Nanobody mutations at the interface with a Chitinophaga DUF3598 protein

The starting design is a nanobody (VHH) modeled against a DUF3598 domain-containing protein from Chitinophaga. All structures and effects on binding described here are computed estimates that have not been tested by experiment.

Target sequence: MSDLYSGKWEGQYTLGDGYPKEMIGDTTSFDITMEVTDGALKGTCRDDKRKVPMSTPAVIEGFVRGGFINFVKTYAHAIAQDKYNTFFEMPELPSHEVIYTGYYKDEIFEGEWEFVSHTEVFPDGSIRQYLFHGTWSMKKL

Starting nanobody: EVQLVESGGGLVQTGDSLRLSCAASGSAFSSYESAWFRQAPGKQRELVARVDGWDDKDYADFAKVRFTISRDTAKQTVYLQMSSLRPEDTAVYYCAVTFIIIGYWGQGTQVTVSS

Predicted structure:
């Protein structure tokens, strides 16, 4: 059976640490279509084509439990622009997985997203992670 | 606005060496991956080499022996050192710098290798 959270959502995310200074605070809209069944979340996410003109939507997968949401958003490719604002999909470069976490309150999910760009393992077995980070929110349509 | 400017291309002879540079303008940022691509007339673009923020590098088969990608983080510059150039290396060479989702693609620099 479809969960209360199943359906279409619209939202936005905001760029934070890790990006060039002039990009921090930039906000991009997105829409999500998802099915939540027994807490398991699956769906797709399309970013605003004016900012991220990706031909294939990102895939989302994760869970919702007790108002807590956690999902991985996997983009099909990297995308880049030239000085004329022409966009190029770059399937030759690795796909990226972005982790979203948040909470449901007052009909809105909101929280933080992150991407681990590199993980360094030291000889003693300790680990350091390097992150891109930001915020997000969405409401059901 | 971040812009990528390639330089160092030109007309050279078979066997010559050439170093391409790709400089990022604008504010400093945490680049985690850079790449060089090339495209010859009438052909599809192809990856030449890529490097991440910790200098882990990956090369196309045709480039593994003759080309070296490197970066200078202080200058926000990525290099492609090309040696033993051949006529089939003739192409426009483009650099790309990525962070998640969105990156930048340069306008290209022409490399022409004569017999």
């Amino acid at each position: 059976m479809s969960d209360l959270y199943s359906g279409k959502w619209e939202g936005q995310y905001t760029l934070g640490d890790g990006y060039p200074k002039e990009m921090i605070g930039d906000t991009t809209s997105f829409d999500i279509t998802m099915e939540v069944t027994d807490g398991a979340l699956k769906g797709t996410c399309r970013d605003d084509k004016r900012k991220v003109p990706m031909s294939t939507p990102a895939v989302i997968e994760g869970f919702v439990r007790g108002g807590f949401i956690n999902f991985v958003k996997t983009y099909a490719h990297a995308i880049a622009q030239d000085k004329y604002n022409t966009f190029f999909e770059m399937p030759e470069l690795p796909s990226h997985e972005v982790i979203y976490t948040g909470y449901y309150k007052d009909e809105i999910f909101e929280g933080e997203w992150e991407f681990v760009s590199h993980t360094e393992v030291f000889p003693d077995g300790s680990i350091r992670q390097y992150l891109f980070h930001g915020t997000w929110s969405m409401k059901k349509l | 606005e971040v812009q990528l400017v390639e330089s160092g291309g030109g007309l050279v002879q078979t066997g010559d060496s050439l170093r391409l540079s790709c400089a990022a303008s604008g504010s400093a940022f945490s680049s985690y991956e850079s790449a060089w691509f090339r495209q010859a007339p009438g052909k599809q673009r192809e990856l030449v080499a890529r490097v991440d923020g910790w200098d882990d590098k990956d090369y196309a088969d045709f480039a593994k022996v003759r080309f070296t990608i490197s970066r200078d983080t202080a200058k926000q510059t990525v290099y492609l050192q090309m040696s033993s150039l051949r006529p089939e290396d003739t192409a426009v060479y483009y650099c790309a710098v990525t962070f998640i989702i969105i990156g930048y693609w340069g306008q290209g620099t022409q490399v022409t290798v004569s017999s």

Residues are numbered sequentially along each chain, without an antibody numbering scheme. The nanobody sits with CDR3 along a target strand, its I101, G103 and W105 making backbone hydrogen bonds with target I79 and Q81. Nanobody F99 and I100 lie among hydrophobic target side chains, including Y19, M23, F115 and F132. CDR1 reaches target P20 to E22, CDR2 meets P94 and H118, and the framework covers F88 to L93, where nanobody R45 forms a salt bridge with target E92. Each design is compared with the baseline, the best design so far, beginning with this one.

G103H is strongly disfavored by the calculation. Nanobody G103 in CDR3 pairs its backbone with target I79 and Q81, and with histidine there the complex has no reliable placement. An imidazole ring probably cannot fit where the chains run so close.

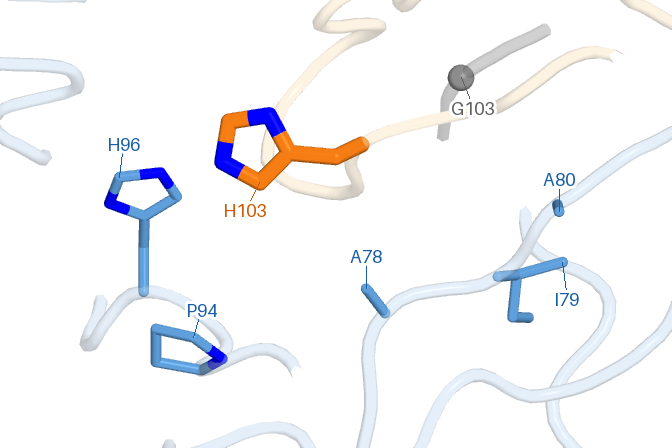
G103H near target A78, I79 and A80, with the old side chain in gray, the new one in orange and target residues in blue. Each close-up shows one of several predicted models, with close polar atoms joined by dashes; the text follows the consensus of the predictions, so the two can differ.

A35E is predicted to bind much worse. Nanobody A35 in CDR1 only grazes target L93, and the glutamate design yields no dependable binding mode. A longer, charged side chain may be hard to accommodate beside a leucine, with little water to solvate it.

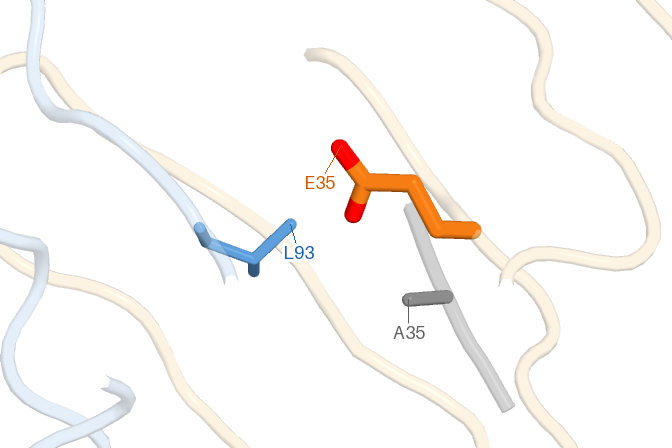
A35E beside target L93.

The calculation disfavors I101G. In CDR3, the isoleucine rests against target V52 and Y75 while its backbone hydrogen-bonds to I79; with glycine, the nanobody's position becomes uncertain. Glycine keeps the backbone groups, so the likely costs are lost hydrophobic contact and a more flexible loop.

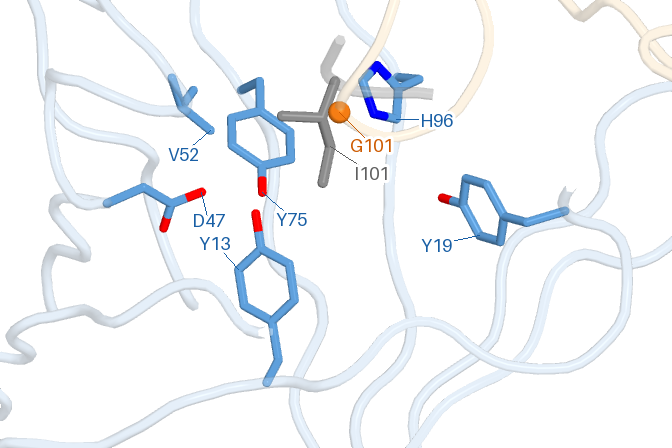
I101G with target V52, Y75 and their neighbors.

I100T is predicted to bind better. The CDR3 isoleucine lies against target H96, W113, F115 and F132. Threonine keeps the contacts with F115 and F132 and adds a hydrogen bond to target Y19, while nanobody S27 gains contact with target P20. This aromatic site seems to suit a small branched residue that offers a hydroxyl to the tyrosine. The I100T design becomes the baseline.

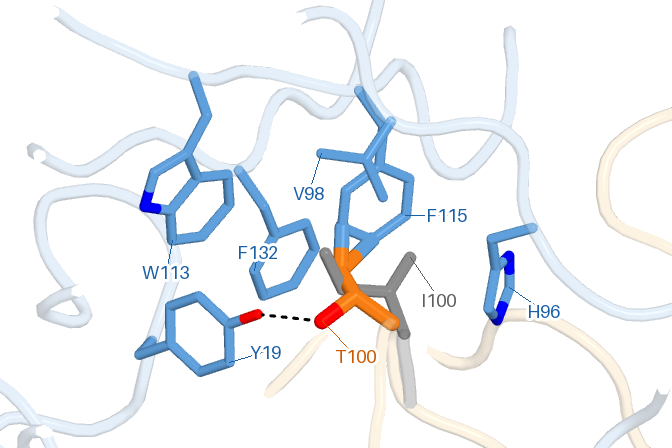
I100T among target Y19, H96, W113, F115 and F132.

G103Y is predicted to bind far worse than the new baseline. Where glycine hydrogen-bonds to the backbone of target I79 and Q81, tyrosine leaves the complex without a trustworthy arrangement. As with histidine, the ring plausibly holds the two backbones apart.

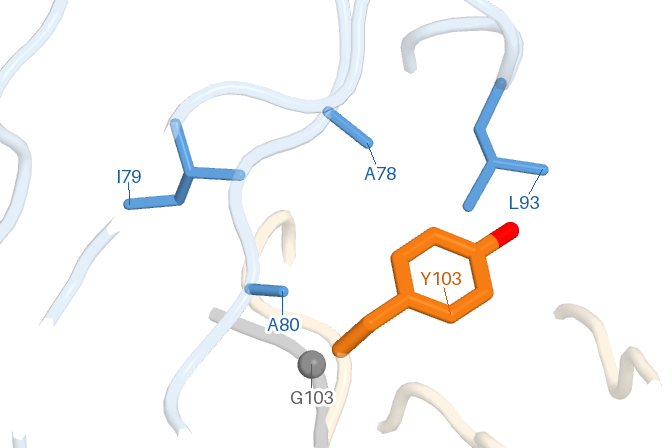
G103Y next to target A78, I79, A80 and L93.

Y32N leaves predicted binding about the same. In this baseline, nanobody Y32 in CDR1 makes only glancing contact with target S117 and H118. Asparagine hydrogen-bonds to target H96 and meets F115 and F132. Elsewhere, nanobody R45 gains contact with target F88, and nanobody Q107 loses its hydrogen bond to target K83. The changes may offset one another, and the baseline keeps tyrosine.

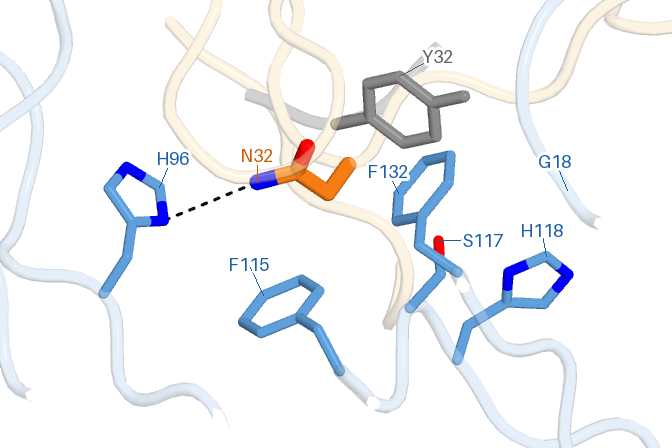
Y32N with target H96, F115, S117, H118 and F132.

W54I is disfavored by the calculation. The CDR2 tryptophan lies against target T119, which the smaller isoleucine hardly reaches. Nanobody F37 also loses contact with target M90, and the hydrogen bond from nanobody T100 to target Y19 disappears. Isoleucine may simply offer too little to hold this edge of the interface.

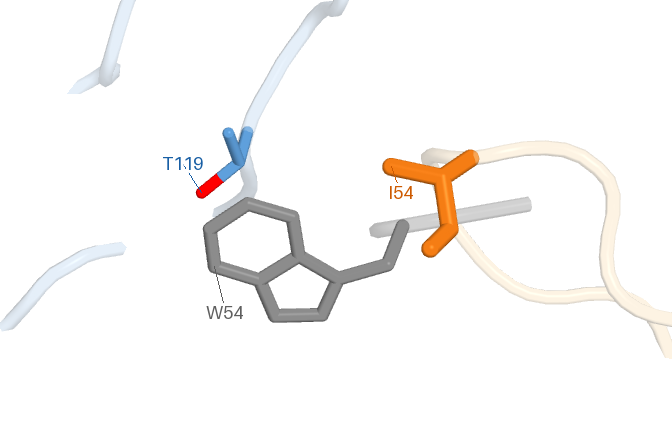
W54I beside target T119.

For T98H, the prediction is worse binding. Nanobody T98 in CDR3 sits lightly against target A78, M90 and L93, whereas histidine makes firmer contact with A78 alone. The contacts do not explain the decline, though a ring may be awkward in a space that fits threonine.

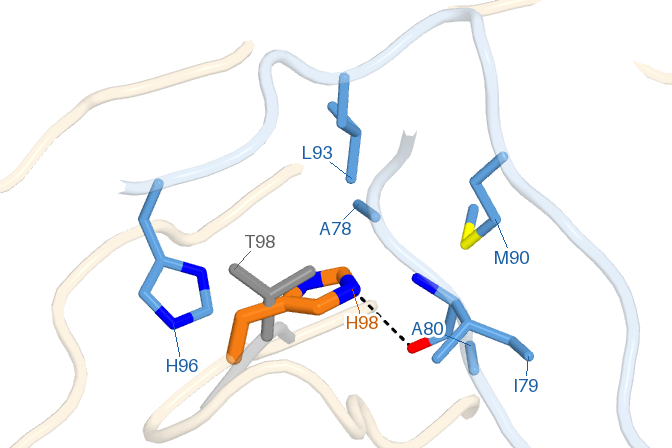
T98H with target A78, M90, L93 and nearby residues.

W54Q is essentially neutral in the calculation. Glutamine trades the tryptophan's contact with target T119 for a hydrogen bond to that residue's backbone, while nanobody F29 and R50 lose their contacts with target P20 and P94, respectively. A polar bond, which isoleucine's side chain cannot make, may compensate for the missing ring. Tryptophan stays in the baseline.

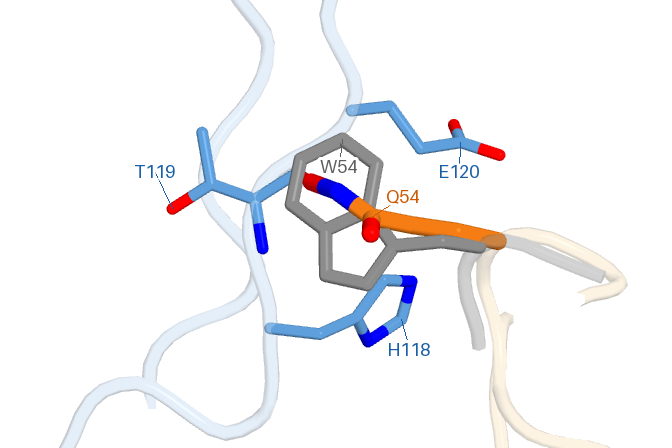
W54Q near target H118, T119 and E120, with the old binder laid onto the new pose.

A96G is heavily disfavored by the calculation. Nanobody A96, at the base of CDR3, just brushes target M90, yet the glycine design cannot be placed with confidence. So light a contact hardly accounts for the effect. The methyl group may instead support the nanobody's own structure where the loop begins.

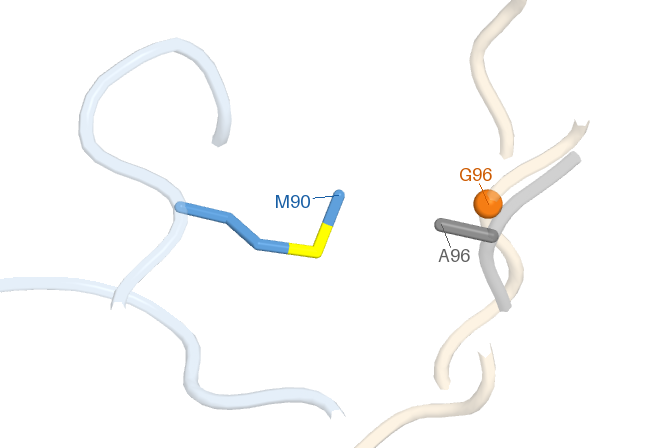
A96G beside target M90.

T98Y is predicted to bind worse. Tyrosine presses against target A78 and L93, where threonine has only light contact with these residues and M90. Both rings tried here make firmer contact and still fall behind, which suggests that the extra bulk carries a cost the contacts do not show.

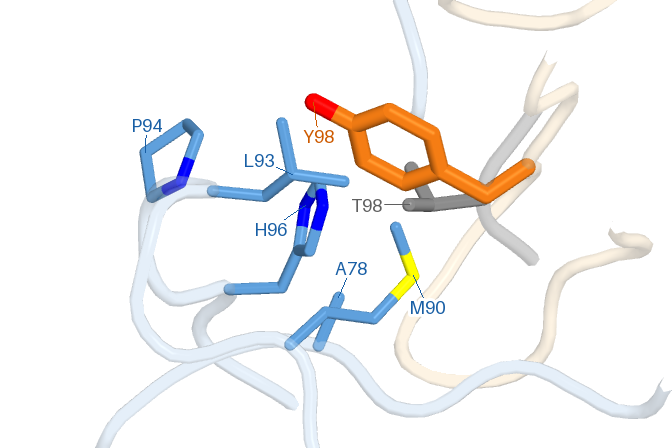
T98Y with target A78, M90, L93, P94 and H96.

The calculation strongly disfavors G103S. Even with this small side chain, the glycine's backbone pairing with target I79 and Q81 gives way to an unresolved binding mode. Together with histidine and tyrosine, serine suggests that the position has no room for a side chain, or needs a backbone shape that glycine adopts most easily.

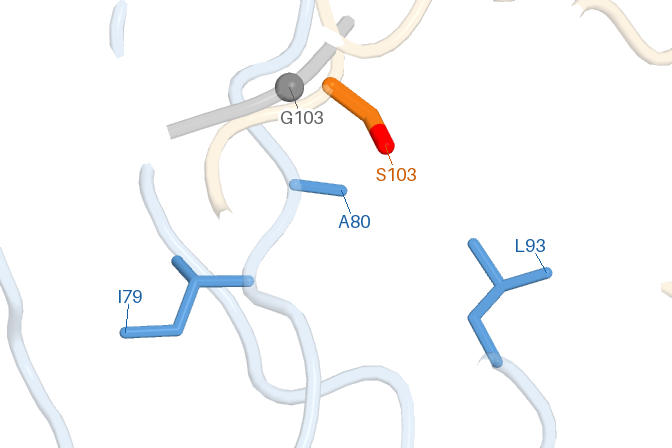
G103S next to target I79, A80 and L93.

With Y104M, predicted binding is worse. The CDR3 tyrosine skims target M23, A80 and Q81, and methionine retains only the faint contacts with A80 and Q81. Nanobody F29 also loses target P20, and nanobody T100 loses target F115. The rigid ring may help position its neighbors in a way that flexible methionine does not.

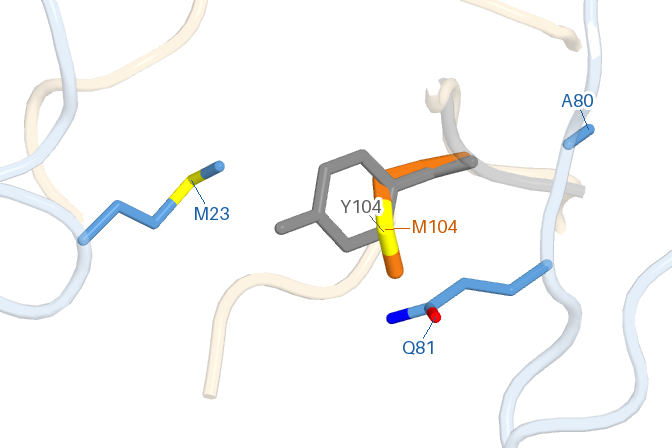
Y104M with target M23, A80 and Q81.

Y32P is disfavored by the calculation. Of the tyrosine's slight contacts with target S117 and H118, proline keeps only the first. Nanobody G53 gains a backbone hydrogen bond with target T119, but nanobody T100 loses its bond to target Y19. Since asparagine is tolerated here, proline's constrained backbone is a likelier cause than the loss of the aromatic ring.

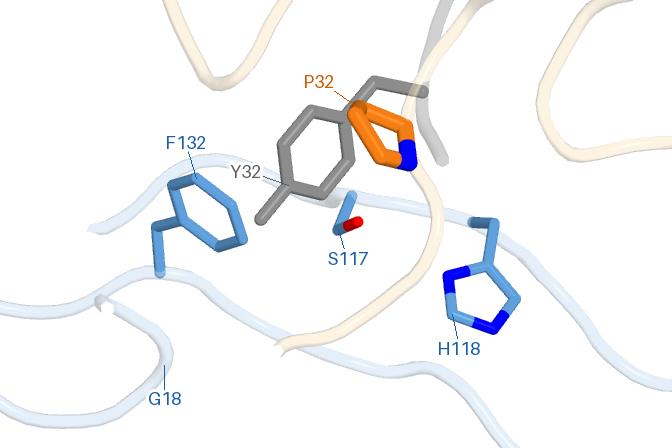
Y32P near target G18, S117, H118 and F132.

E33W makes no appreciable difference to predicted binding. Nanobody E33 in CDR1 contacts target P94; tryptophan covers both L93 and P94 and hydrogen-bonds to the P94 backbone. Nanobody Y32 and R45 gain contact with target H96 and F88, respectively, and nanobody R50 bonds to the backbone of target E92, while the bond from nanobody Q107 to target K83 is lost. It is unclear why the added contacts bring no benefit, and glutamate is retained.

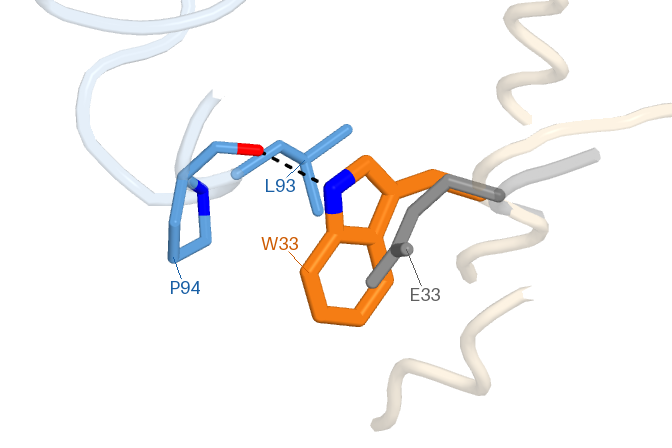
E33W beside target L93 and P94.

I102F is favored by the calculation. The CDR3 isoleucine contacts only target V52, whereas phenylalanine reaches Y13, L15, M23, V52 and I79. The larger ring appears to fill a hydrophobic pocket that isoleucine leaves partly empty. Nanobody S27 exchanges its contact with target P20 for a hydrogen bond to the K21 backbone, nanobody R45 meets target F88, and nanobody W54 bonds to the backbone of target S117. The baseline is now I100T/I102F.

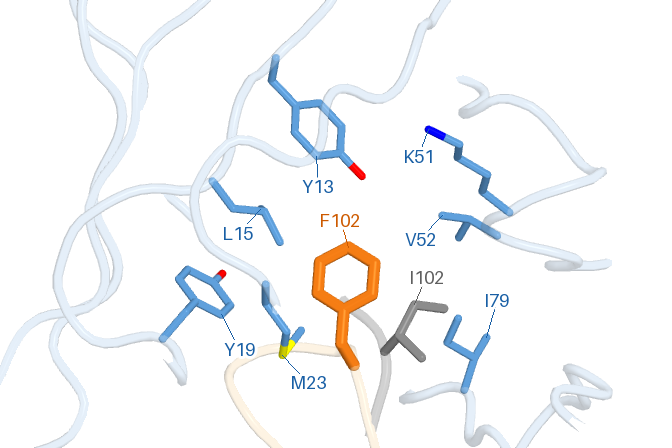
I102F among target Y13, L15, M23, V52 and I79.

On this baseline, W54I is predicted to bind worse. Tryptophan hydrogen-bonds to the backbone of target S117 and lies against H118 and T119; isoleucine lacks that bond and contacts H118, E120 and Y130. Nanobody E33 and D52 pick up target H118, but nanobody V2, S27 and R45 lose their respective interactions with target P20, the K21 backbone and F88. As on the earlier baseline, the branched aliphatic residue seems to unsettle distant contacts without replacing what tryptophan supplies.

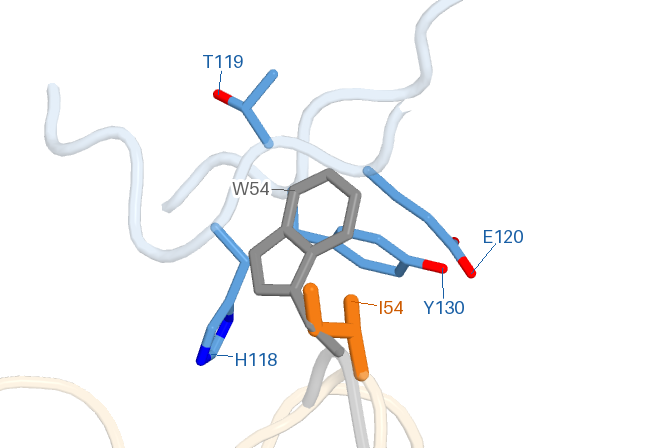
W54I near target H118, T119, E120 and Y130, with the old binder laid onto the new pose.

The best design overall is I100T/I102F. It is predicted to bind far better than the starting nanobody, with moderate confidence in the modeled interface.

Final nanobody: EVQLVESGGGLVQTGDSLRLSCAASGSAFSSYESAWFRQAPGKQRELVARVDGWDDKDYADFAKVRFTISRDTAKQTVYLQMSSLRPEDTAVYYCAVTFTIFGYWGQGTQVTVSS

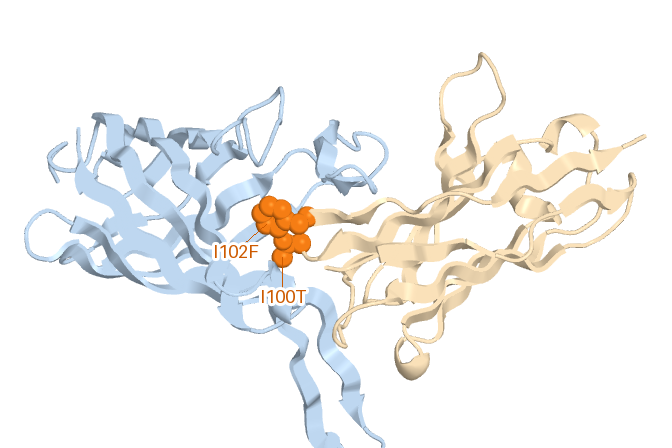
The whole final complex, with the target in pale blue, the nanobody in pale orange and the side chains that differ from the start as orange spheres.

The predictions favor a binder whose CDR3 pairs closely with the backbone of target I79 and Q81, with glycine at nanobody position 103. Next to it, they favor phenylalanine at 102 for the hydrophobic pocket around target Y13, L15 and M23, isoleucine at 101 against target V52 and Y75, and threonine at 100 to hydrogen-bond with target Y19 beside F115 and F132. Nanobody F99, W105, F37 and R45 also contribute to the modeled interface, although no mutation tests them.

Around this core, the calculation prefers nanobody A35, A96, T98 and Y104 to the replacements tried. The edges are more permissive without offering a predicted gain: nanobody position 32 accepts tyrosine or asparagine, 33 glutamate or tryptophan, and 54 tryptophan or glutamine, both able to donate a hydrogen bond to the target backbone. The predictions argue most strongly against a side chain at 103, glutamate at 35 and glycine at 96, and also against glycine at 101, rings at 98, methionine at 104, proline at 32 and isoleucine at 54.